# Mutations in a minibinder against the crossover junction endodeoxyribonuclease RuvC

Target, RuvC from Bacillaceae: MNPGELMLGMDLSLSSPAFCVSTVKKGKIQVFHLSHLKTNDKKGFGYRLFEIYNHVINIMEEYPVSVAVKEKGFSRHIATTAKLRGVDGVAALAVYERLNIEEMPEIAPTTIKKIVTGDGKADKEMVFQGVQNFLYRPIEFTKTKSKYDESDALGVCIAYATQKRLLV

Starting minibinder: NKKKKEDDKKMKEILKLVKKLEKDYEIKVNPFGGDVVVTISKNGFTNILDFDSYSDAVDFLEKIV

The predicted pose of the binder on its target:
Amino acid sequence: MNPGELMLGMDLSLSSPAFCVSTVKKGKIQVFHLSHLKTNDKKGFGYRLFEIYNHVINIMEEYPVSVAVKEKGFSRHIATTAKLRGVDGVAALAVYERLNIEEMPEIAPTTIKKIVTGDGKADKEMVFQGVQNFLYRPIEFTKTKSKYDESDALGVCIAYATQKRLLV
Amino acid sequence: NKKKKEDDKKMKEILKLVKKLEKDYEIKVNPFGGDVVVTISKNGFTNILDFDSYSDAVDFLEKIV
């Protein structure tokens, strides 16, 4: 990934996935898009996957991203893990279809938290505050608790750019 | 400084358009030097639009009012 290229960062889940489109500008993160979904829990698994797949496709139609990266998912519950693998699958399919990327990079949550806050066990408020220190310009987040899902997705972008040595 | 005074006039126009849009969107406009950044949110979707001039921001806002 080069400076000025757009990246799509994703914090995936079946119920509340979040997305950030950003670039690196002058050693900071410039954000172009934040979104979160609340998938319809009155619909079946296939429909909820379609909502996520379609949203990822729509982002890539609007923003010429050259890379996509996700937070590495983990759950101790086998049923939750299986559903998360399905969500990861439709995101990977959308990314491959549009970007020809055969394997999307992923970053561990503890790594993201450590990069963004200095504390690998940071809570959501710490992550939300920490991401703002990396911004090229201040941005306005949603005023609901969904701001934490959005800041988690932004944290994925920050961590990826840091690992690519595009940030300080 | 003619450009600064013209930008201030255009910013007043922008703020009037924003007031009309606030019933449908969460919207904020922030100048950064010669650029104008418009942040528009609705239903969990936030787009952060960077315009090279105040006039470009006015043109965009007029289309969605």

All structures and binding effects described here are computed estimates, and confirming them would take experiments.

## Design 1: I48M

I48M, in the binder's third strand, scores below the starting design. It replaces a branched hydrophobic side chain with a more flexible one. Neither sequence is placed reliably on the target, so contacts cannot explain the difference, and the starting design remains the current lead.

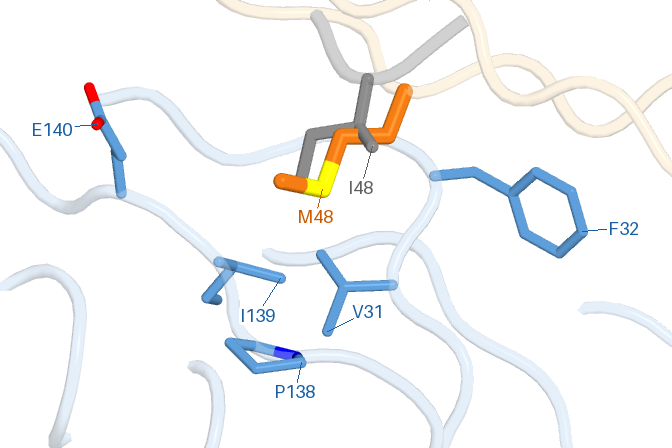
I48M near target V31, F32 and P138 to E140, with the old side chain in gray, the new one in orange and target residues in blue. These views use one predicted model apiece and draw its polar contacts as dashes; the text counts only contacts that most of the models share.

## Design 2: D35R/F45Y

The predicted effect of D35R/F45Y is negative. The pair reverses a charge in the second strand and adds a hydroxyl to an aromatic ring in the third. The binding mode stays uncertain, and the two effects cannot be separated.

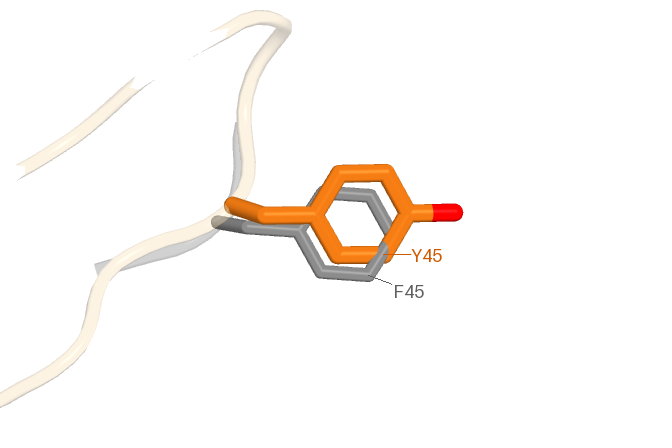
F45Y, with the old binder laid onto the new pose and no target residue near enough to draw.

## Design 3: T39S/N47D

T39S/N47D is expected to hurt binding. The second strand loses a methyl group, and an amide in the third becomes an acid. No dependable interface emerges to show which matters.

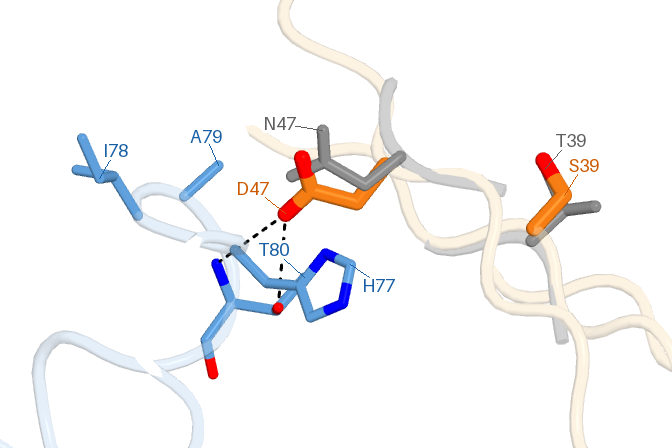
T39S/N47D near target H77, I78, A79 and T80, with the old binder laid onto the new pose.

## Design 4: N47L

With N47L alone, the binder is predicted to bind more weakly than the current lead. Leucine is close to asparagine in size, but its side chain cannot form hydrogen bonds. This third-strand position may need a polar group, although the unresolved placement leaves that a guess.

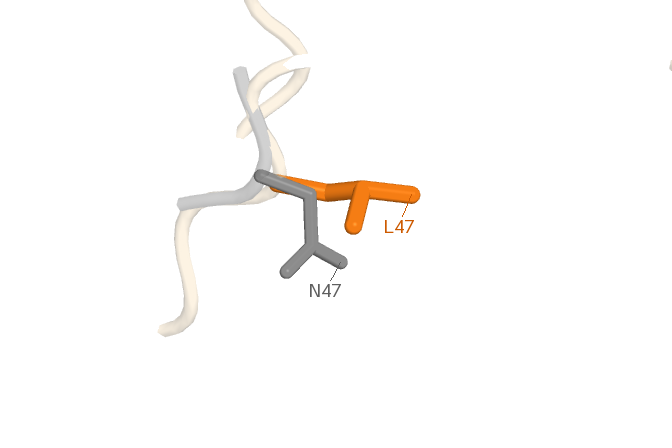
N47L, with the old binder laid onto the new pose and no target residue within drawing range.

## Design 5: N47H/D50W

N47H/D50W is inferior to the current lead by the score. Both mutations put rings on the third strand, and D50W also removes a negative charge. The model again settles on no clear arrangement, leaving the cause open.

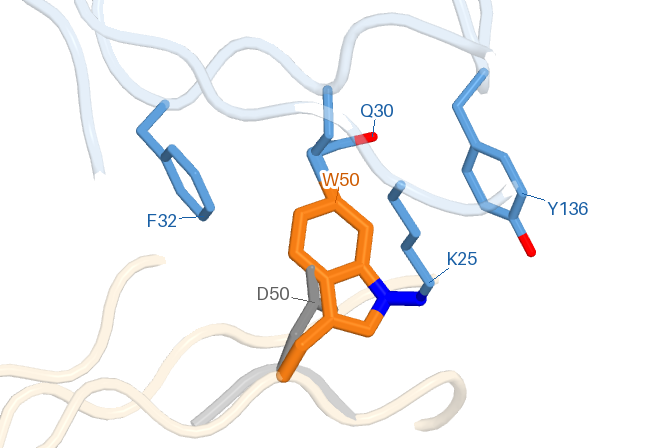
D50W near target K25, Q30, F32 and Y136, with the old binder laid onto the new pose.

## Design 6: T46L/D50E

T46L/D50E, also in the third strand, scores about level with the current lead. It does produce a defined interface. Binder L46 rests against target L34, and their backbones form a hydrogen bond, as paired strands do. Binder E50 makes a salt bridge with target K25 and a hydrogen bond to target Q30. These contacts bring no net gain, and the pair is not kept.

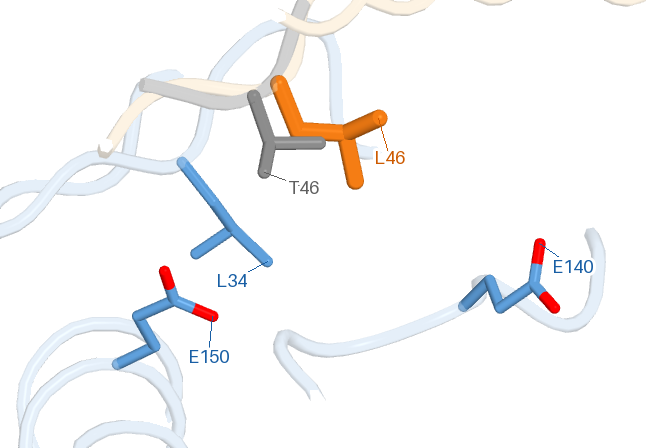
T46L with target L34, E140 and E150.

## Design 7: F32S

F32S, in the binder's first strand, scores below the current lead, which is still the starting sequence. Serine gives up a broad hydrophobic ring. Lost packing is a plausible cause, but neither model is certain enough to show it.

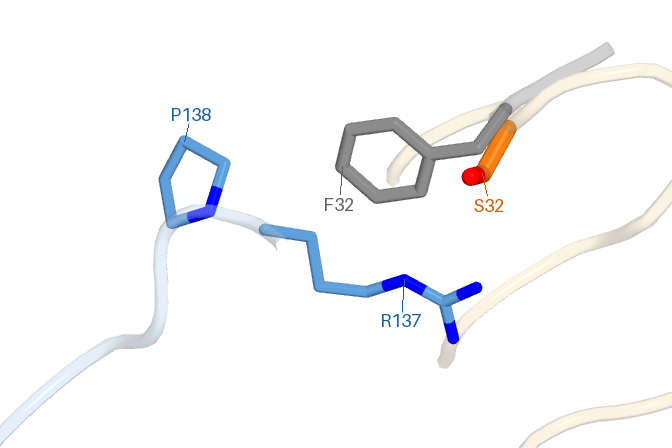
Binder F32S beside target R137 and P138.

## Design 8: F45L/N47H

The third-strand pair F45L/N47H has a negative predicted effect. It removes an aromatic ring at position 45 and adds one at 47, without yielding a trustworthy complex. Every design that replaces N47 has so far lost ground, though only N47L tests that position alone.

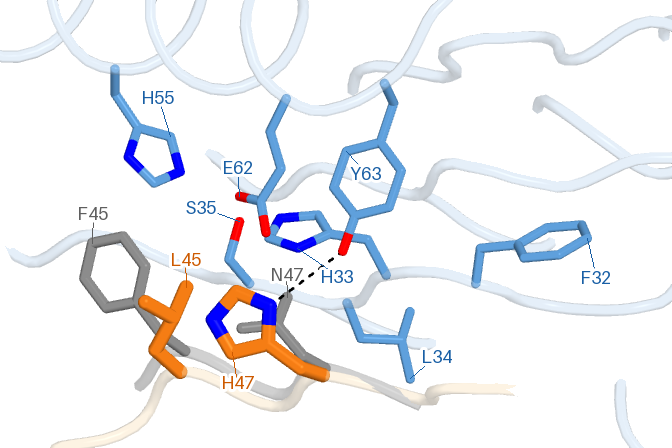
F45L/N47H with target F32 to S35, H55, E62 and Y63.

## Design 9: K28R

K28R, in the first strand, is expected to help and becomes the current lead. The binder now takes a defined position, with R28 lying against target loop residue E140 and forming a salt bridge to it. Lysine is also positive, so charge alone does not account for the gain. Arginine's longer reach and flat guanidinium group may provide a better surface for meeting the glutamate.

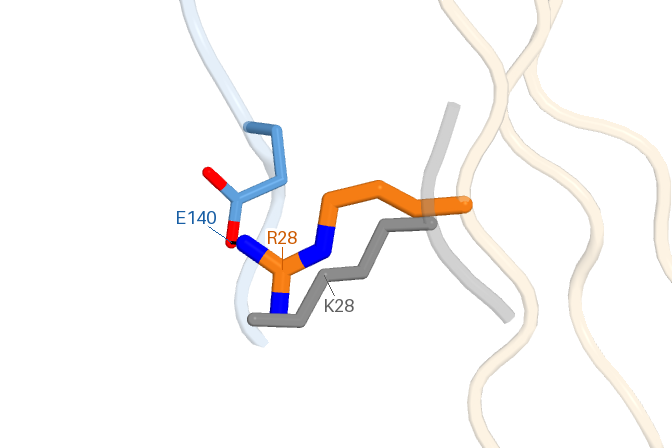
K28R next to target E140.

## Design 10: F45W

Adding F45W in the third strand gives a design predicted to bind much more tightly, and it takes over as the current lead. Phenylalanine already contacts target H33, on a strand, and H55 and I59, on a helix. Tryptophan keeps these partners and also reaches target N58.

The larger ring system probably covers this patch between strand and helix more fully. The gain comes despite the loss of a hydrogen bond from binder N47 to target H33.

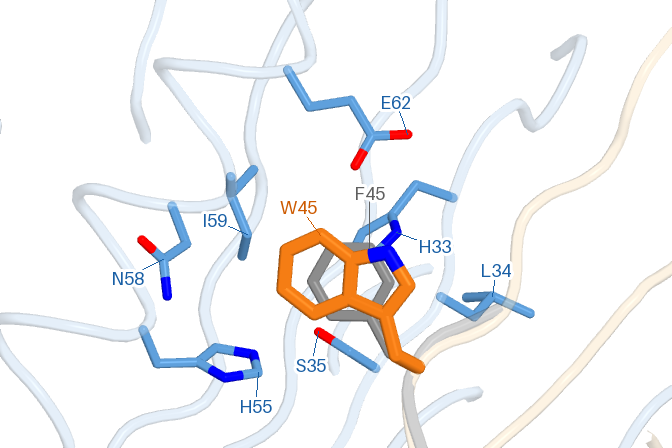
F45W among target H33, L34, S35, H55, N58, I59 and E62.

## Design 11: N30K

N30K leaves the score essentially unchanged. In the first strand, binder N30 only grazes target E140, whereas lysine forms a salt bridge with it. That glutamate is already paired with binder R28 in the current lead, so a second positive partner may add little. The mutation is not retained.

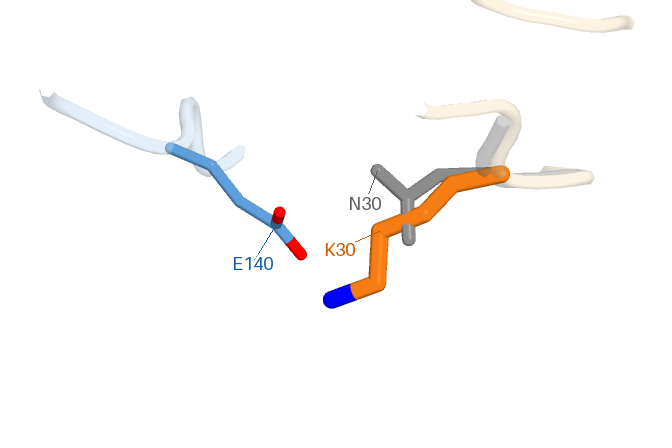
N30K next to target E140.

## Design 12: E26D

The predicted effect of E26D, also in the first strand, is neutral. Binder E26 brushes target T142 and K143, while the shorter aspartate makes no lasting contact. These marginal interactions appear to contribute little, and the current lead stands.

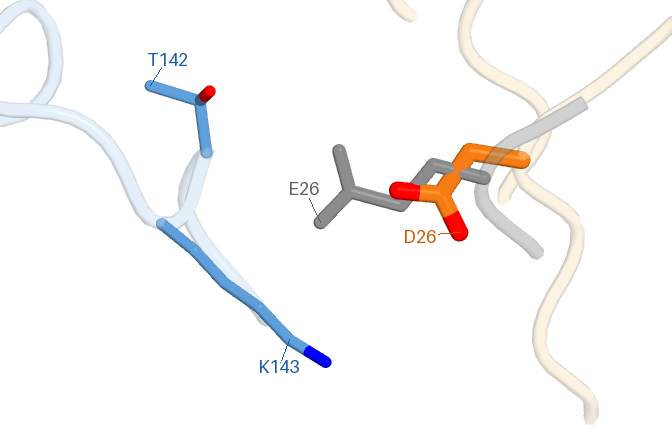
E26D near target T142 and K143.

## Design 13: D50F

D50F scores far below the current lead. From the third strand, binder D50 forms a hydrogen bond with target Q30 and a salt bridge with target R137. Phenylalanine can make neither, and the complex loses its defined arrangement.

This site appears to favor an acid. That reading agrees with the earlier pairs, in which the design containing D50E held level and the one containing D50W fell behind.

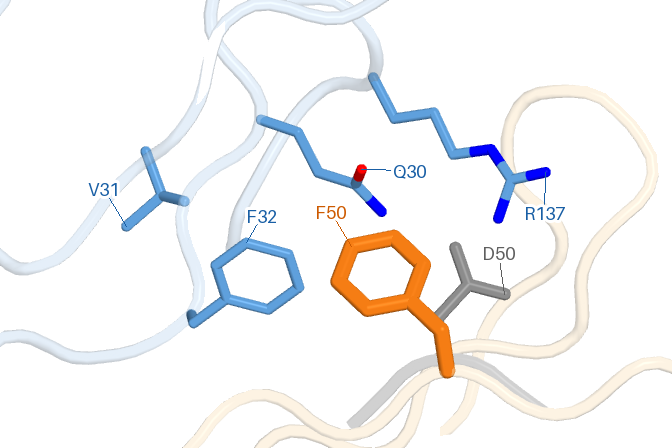
D50F with target Q30, V31, F32 and R137, the variant laid onto the earlier design's pose.

## Design 14: I14A/T39Q

I14A/T39Q is superior by the score and is carried forward as the current lead. Position 14, in the binder's first helix, has no persistent target contact with either side chain. In the second strand, T39 leans on target E140, and the longer glutamine keeps that contact while adding a hydrogen bond to the E140 backbone.

Elsewhere, binder F32 gains contact with target Y136, binder N47 recovers its hydrogen bond to target H33, and binder I48 gains a backbone hydrogen bond with target R137. Binder D35 loses its packing and salt bridge with R137. Glutamine offers the more direct explanation for the improvement, but an indirect contribution from I14A cannot be excluded.

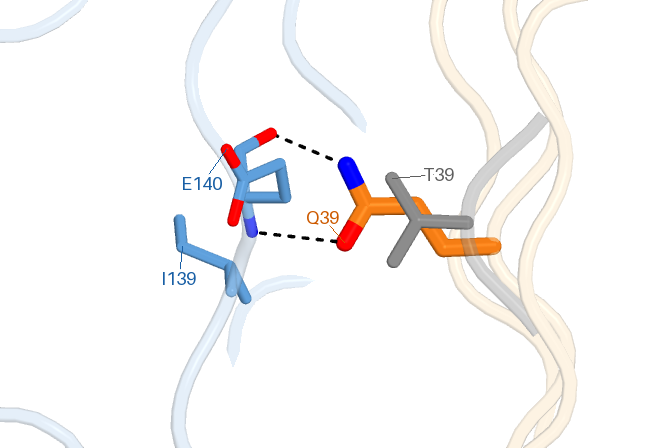
T39Q beside target I139 and E140.

## Design 15: Q39A

With Q39A, the binder is predicted to bind much more weakly than the current lead. Alanine is too short to reproduce glutamine's packing against target E140 and has no side-chain group to bond with its backbone. The binder is no longer placed reliably. Q39 therefore seems important in this background, although the result does not show what I14A contributes.

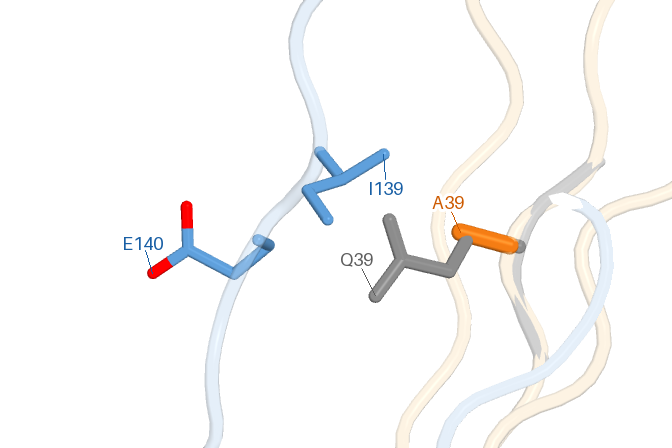
Q39A with target I139 and E140, the variant laid onto the earlier design's pose.

## Design 16: V37A/I48P

V37A/I48P is expected to hurt substantially. In the current lead, second-strand V37 rests against target R137. Third-strand I48 contacts target V31, F32, R137 and I139, pairs its backbone with that of target F32, and makes a backbone hydrogen bond with R137. After the mutations, no dependable interface remains.

Proline lacks a backbone NH and fits poorly in strands, so it may break the pairing. Alanine also offers R137 less surface than valine, and the loss cannot be assigned to either mutation alone.

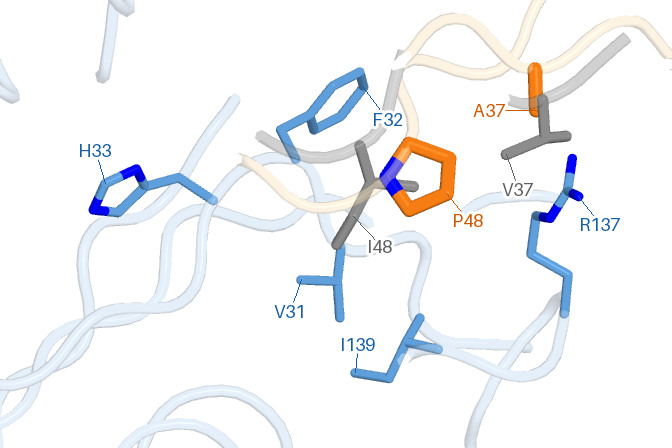
V37A/I48P with target V31, F32, H33, R137 and I139.

## Design 17: F32E

F32E, in the binder's first strand, is inferior to the current lead by the score. Phenylalanine lies across target loop residues Y136, R137 and P138. Glutamate retains only the R137 contact and forms no salt bridge there. Binder I48 also loses its packing and backbone hydrogen bond with R137.

Together with F32S, this suggests that the loop prefers a broad nonpolar face, even with an arginine at its center.

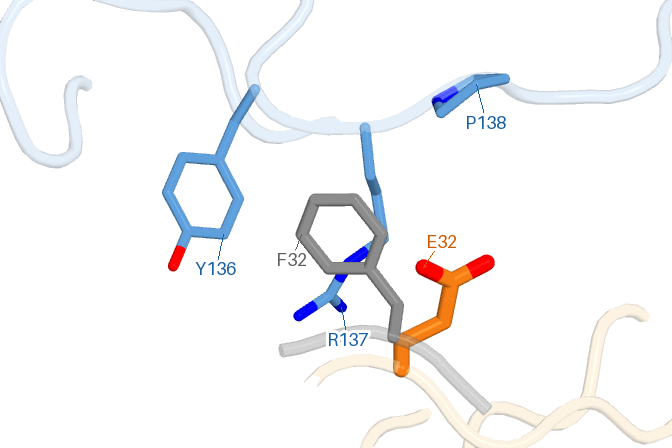
Binder F32E against target Y136, R137 and P138.

## Design 18: Q39E

The predicted effect of Q39E is strongly negative, and the binder's placement becomes uncertain. Glutamate has nearly the shape of glutamine but lacks the amide NH2 that can donate a hydrogen bond to the backbone of target E140. It would also bring a negative charge close to that acidic residue. Either could explain the loss, so length alone appears insufficient at this second-strand position.

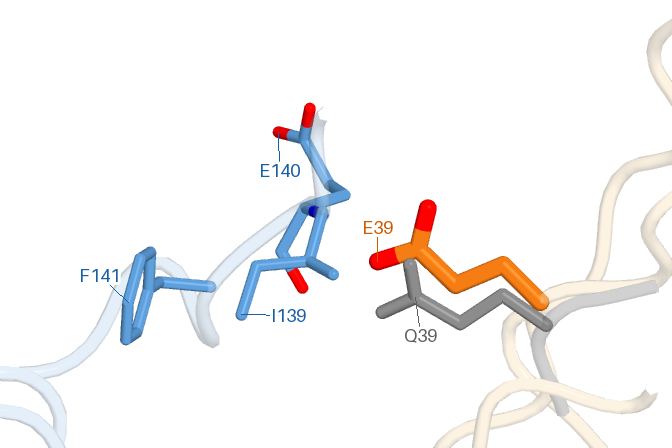
Q39E with target I139, E140 and F141, the variant laid onto the earlier design's pose.

## Design 19: R28H

R28H scores about the same as the current lead and is not adopted. Histidine at this first-strand position still lies against target E140 but loses the salt bridge. The hydrogen bonds between binder N47 and target H33, and between the binder I48 backbone and target R137, also disappear.

These interactions seem dispensable in this background. Arginine and histidine both end in a flat group, which lysine lacks, so packing may matter more here than charge.

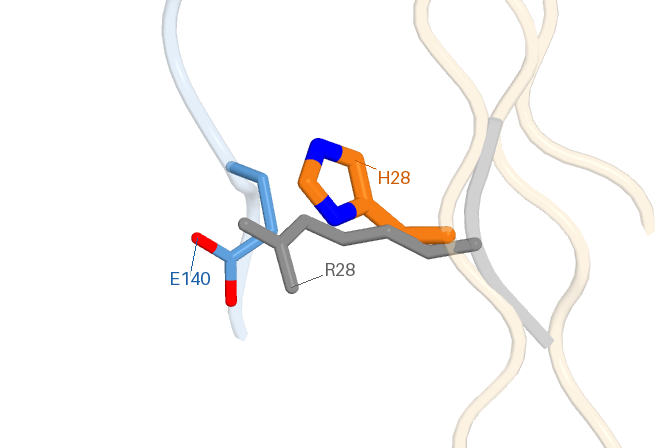
R28H next to target E140.

## The final design

The best design overall carries I14A/K28R/T39Q/F45W. It scores far above the starting design and has a confidently predicted interface.

Final sequence: NKKKKEDDKKMKEALKLVKKLEKDYEIRVNPFGGDVVVQISKNGWTNILDFDSYSDAVDFLEKIV

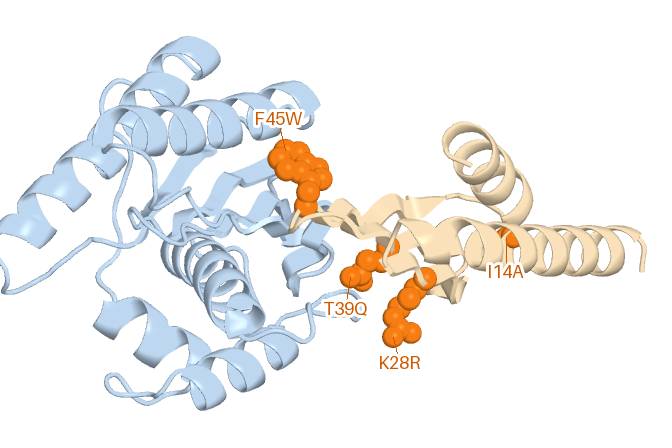
The whole final complex, with the target in pale blue, the binder in pale orange and the side chains that differ from the start as orange spheres.

## What the predictions favor against RuvC

The predictions favor a binder whose third strand runs along an exposed target strand, with the backbones of binder G44, T46 and I48 bonded to those of target H36, L34 and F32, respectively. Along this strand, position 45 favors a large aromatic, best tryptophan among those tried, against target H33, H55, N58 and I59. Position 47 suits a neutral amide, which bonds to target H33, E62 and Y63. Position 48 suits a branched hydrophobic residue, and position 50 an acid facing target Q30 and R137.

The target loop from Y136 to E140 supplies the other part of the interface. It favors a nonpolar ring at binder position 32, with V37 resting on target R137. At target E140, it favors glutamine as a hydrogen-bond donor from position 39, and arginine or histidine from position 28.

The predictions argue against alanine or glutamate at 39, serine or glutamate at 32, leucine at 47, methionine at 48 and an aromatic at 50. Proline in the pairing strand is also best avoided, although it was tested only alongside another mutation. An additional salt bridge to target E140 offers no expected benefit.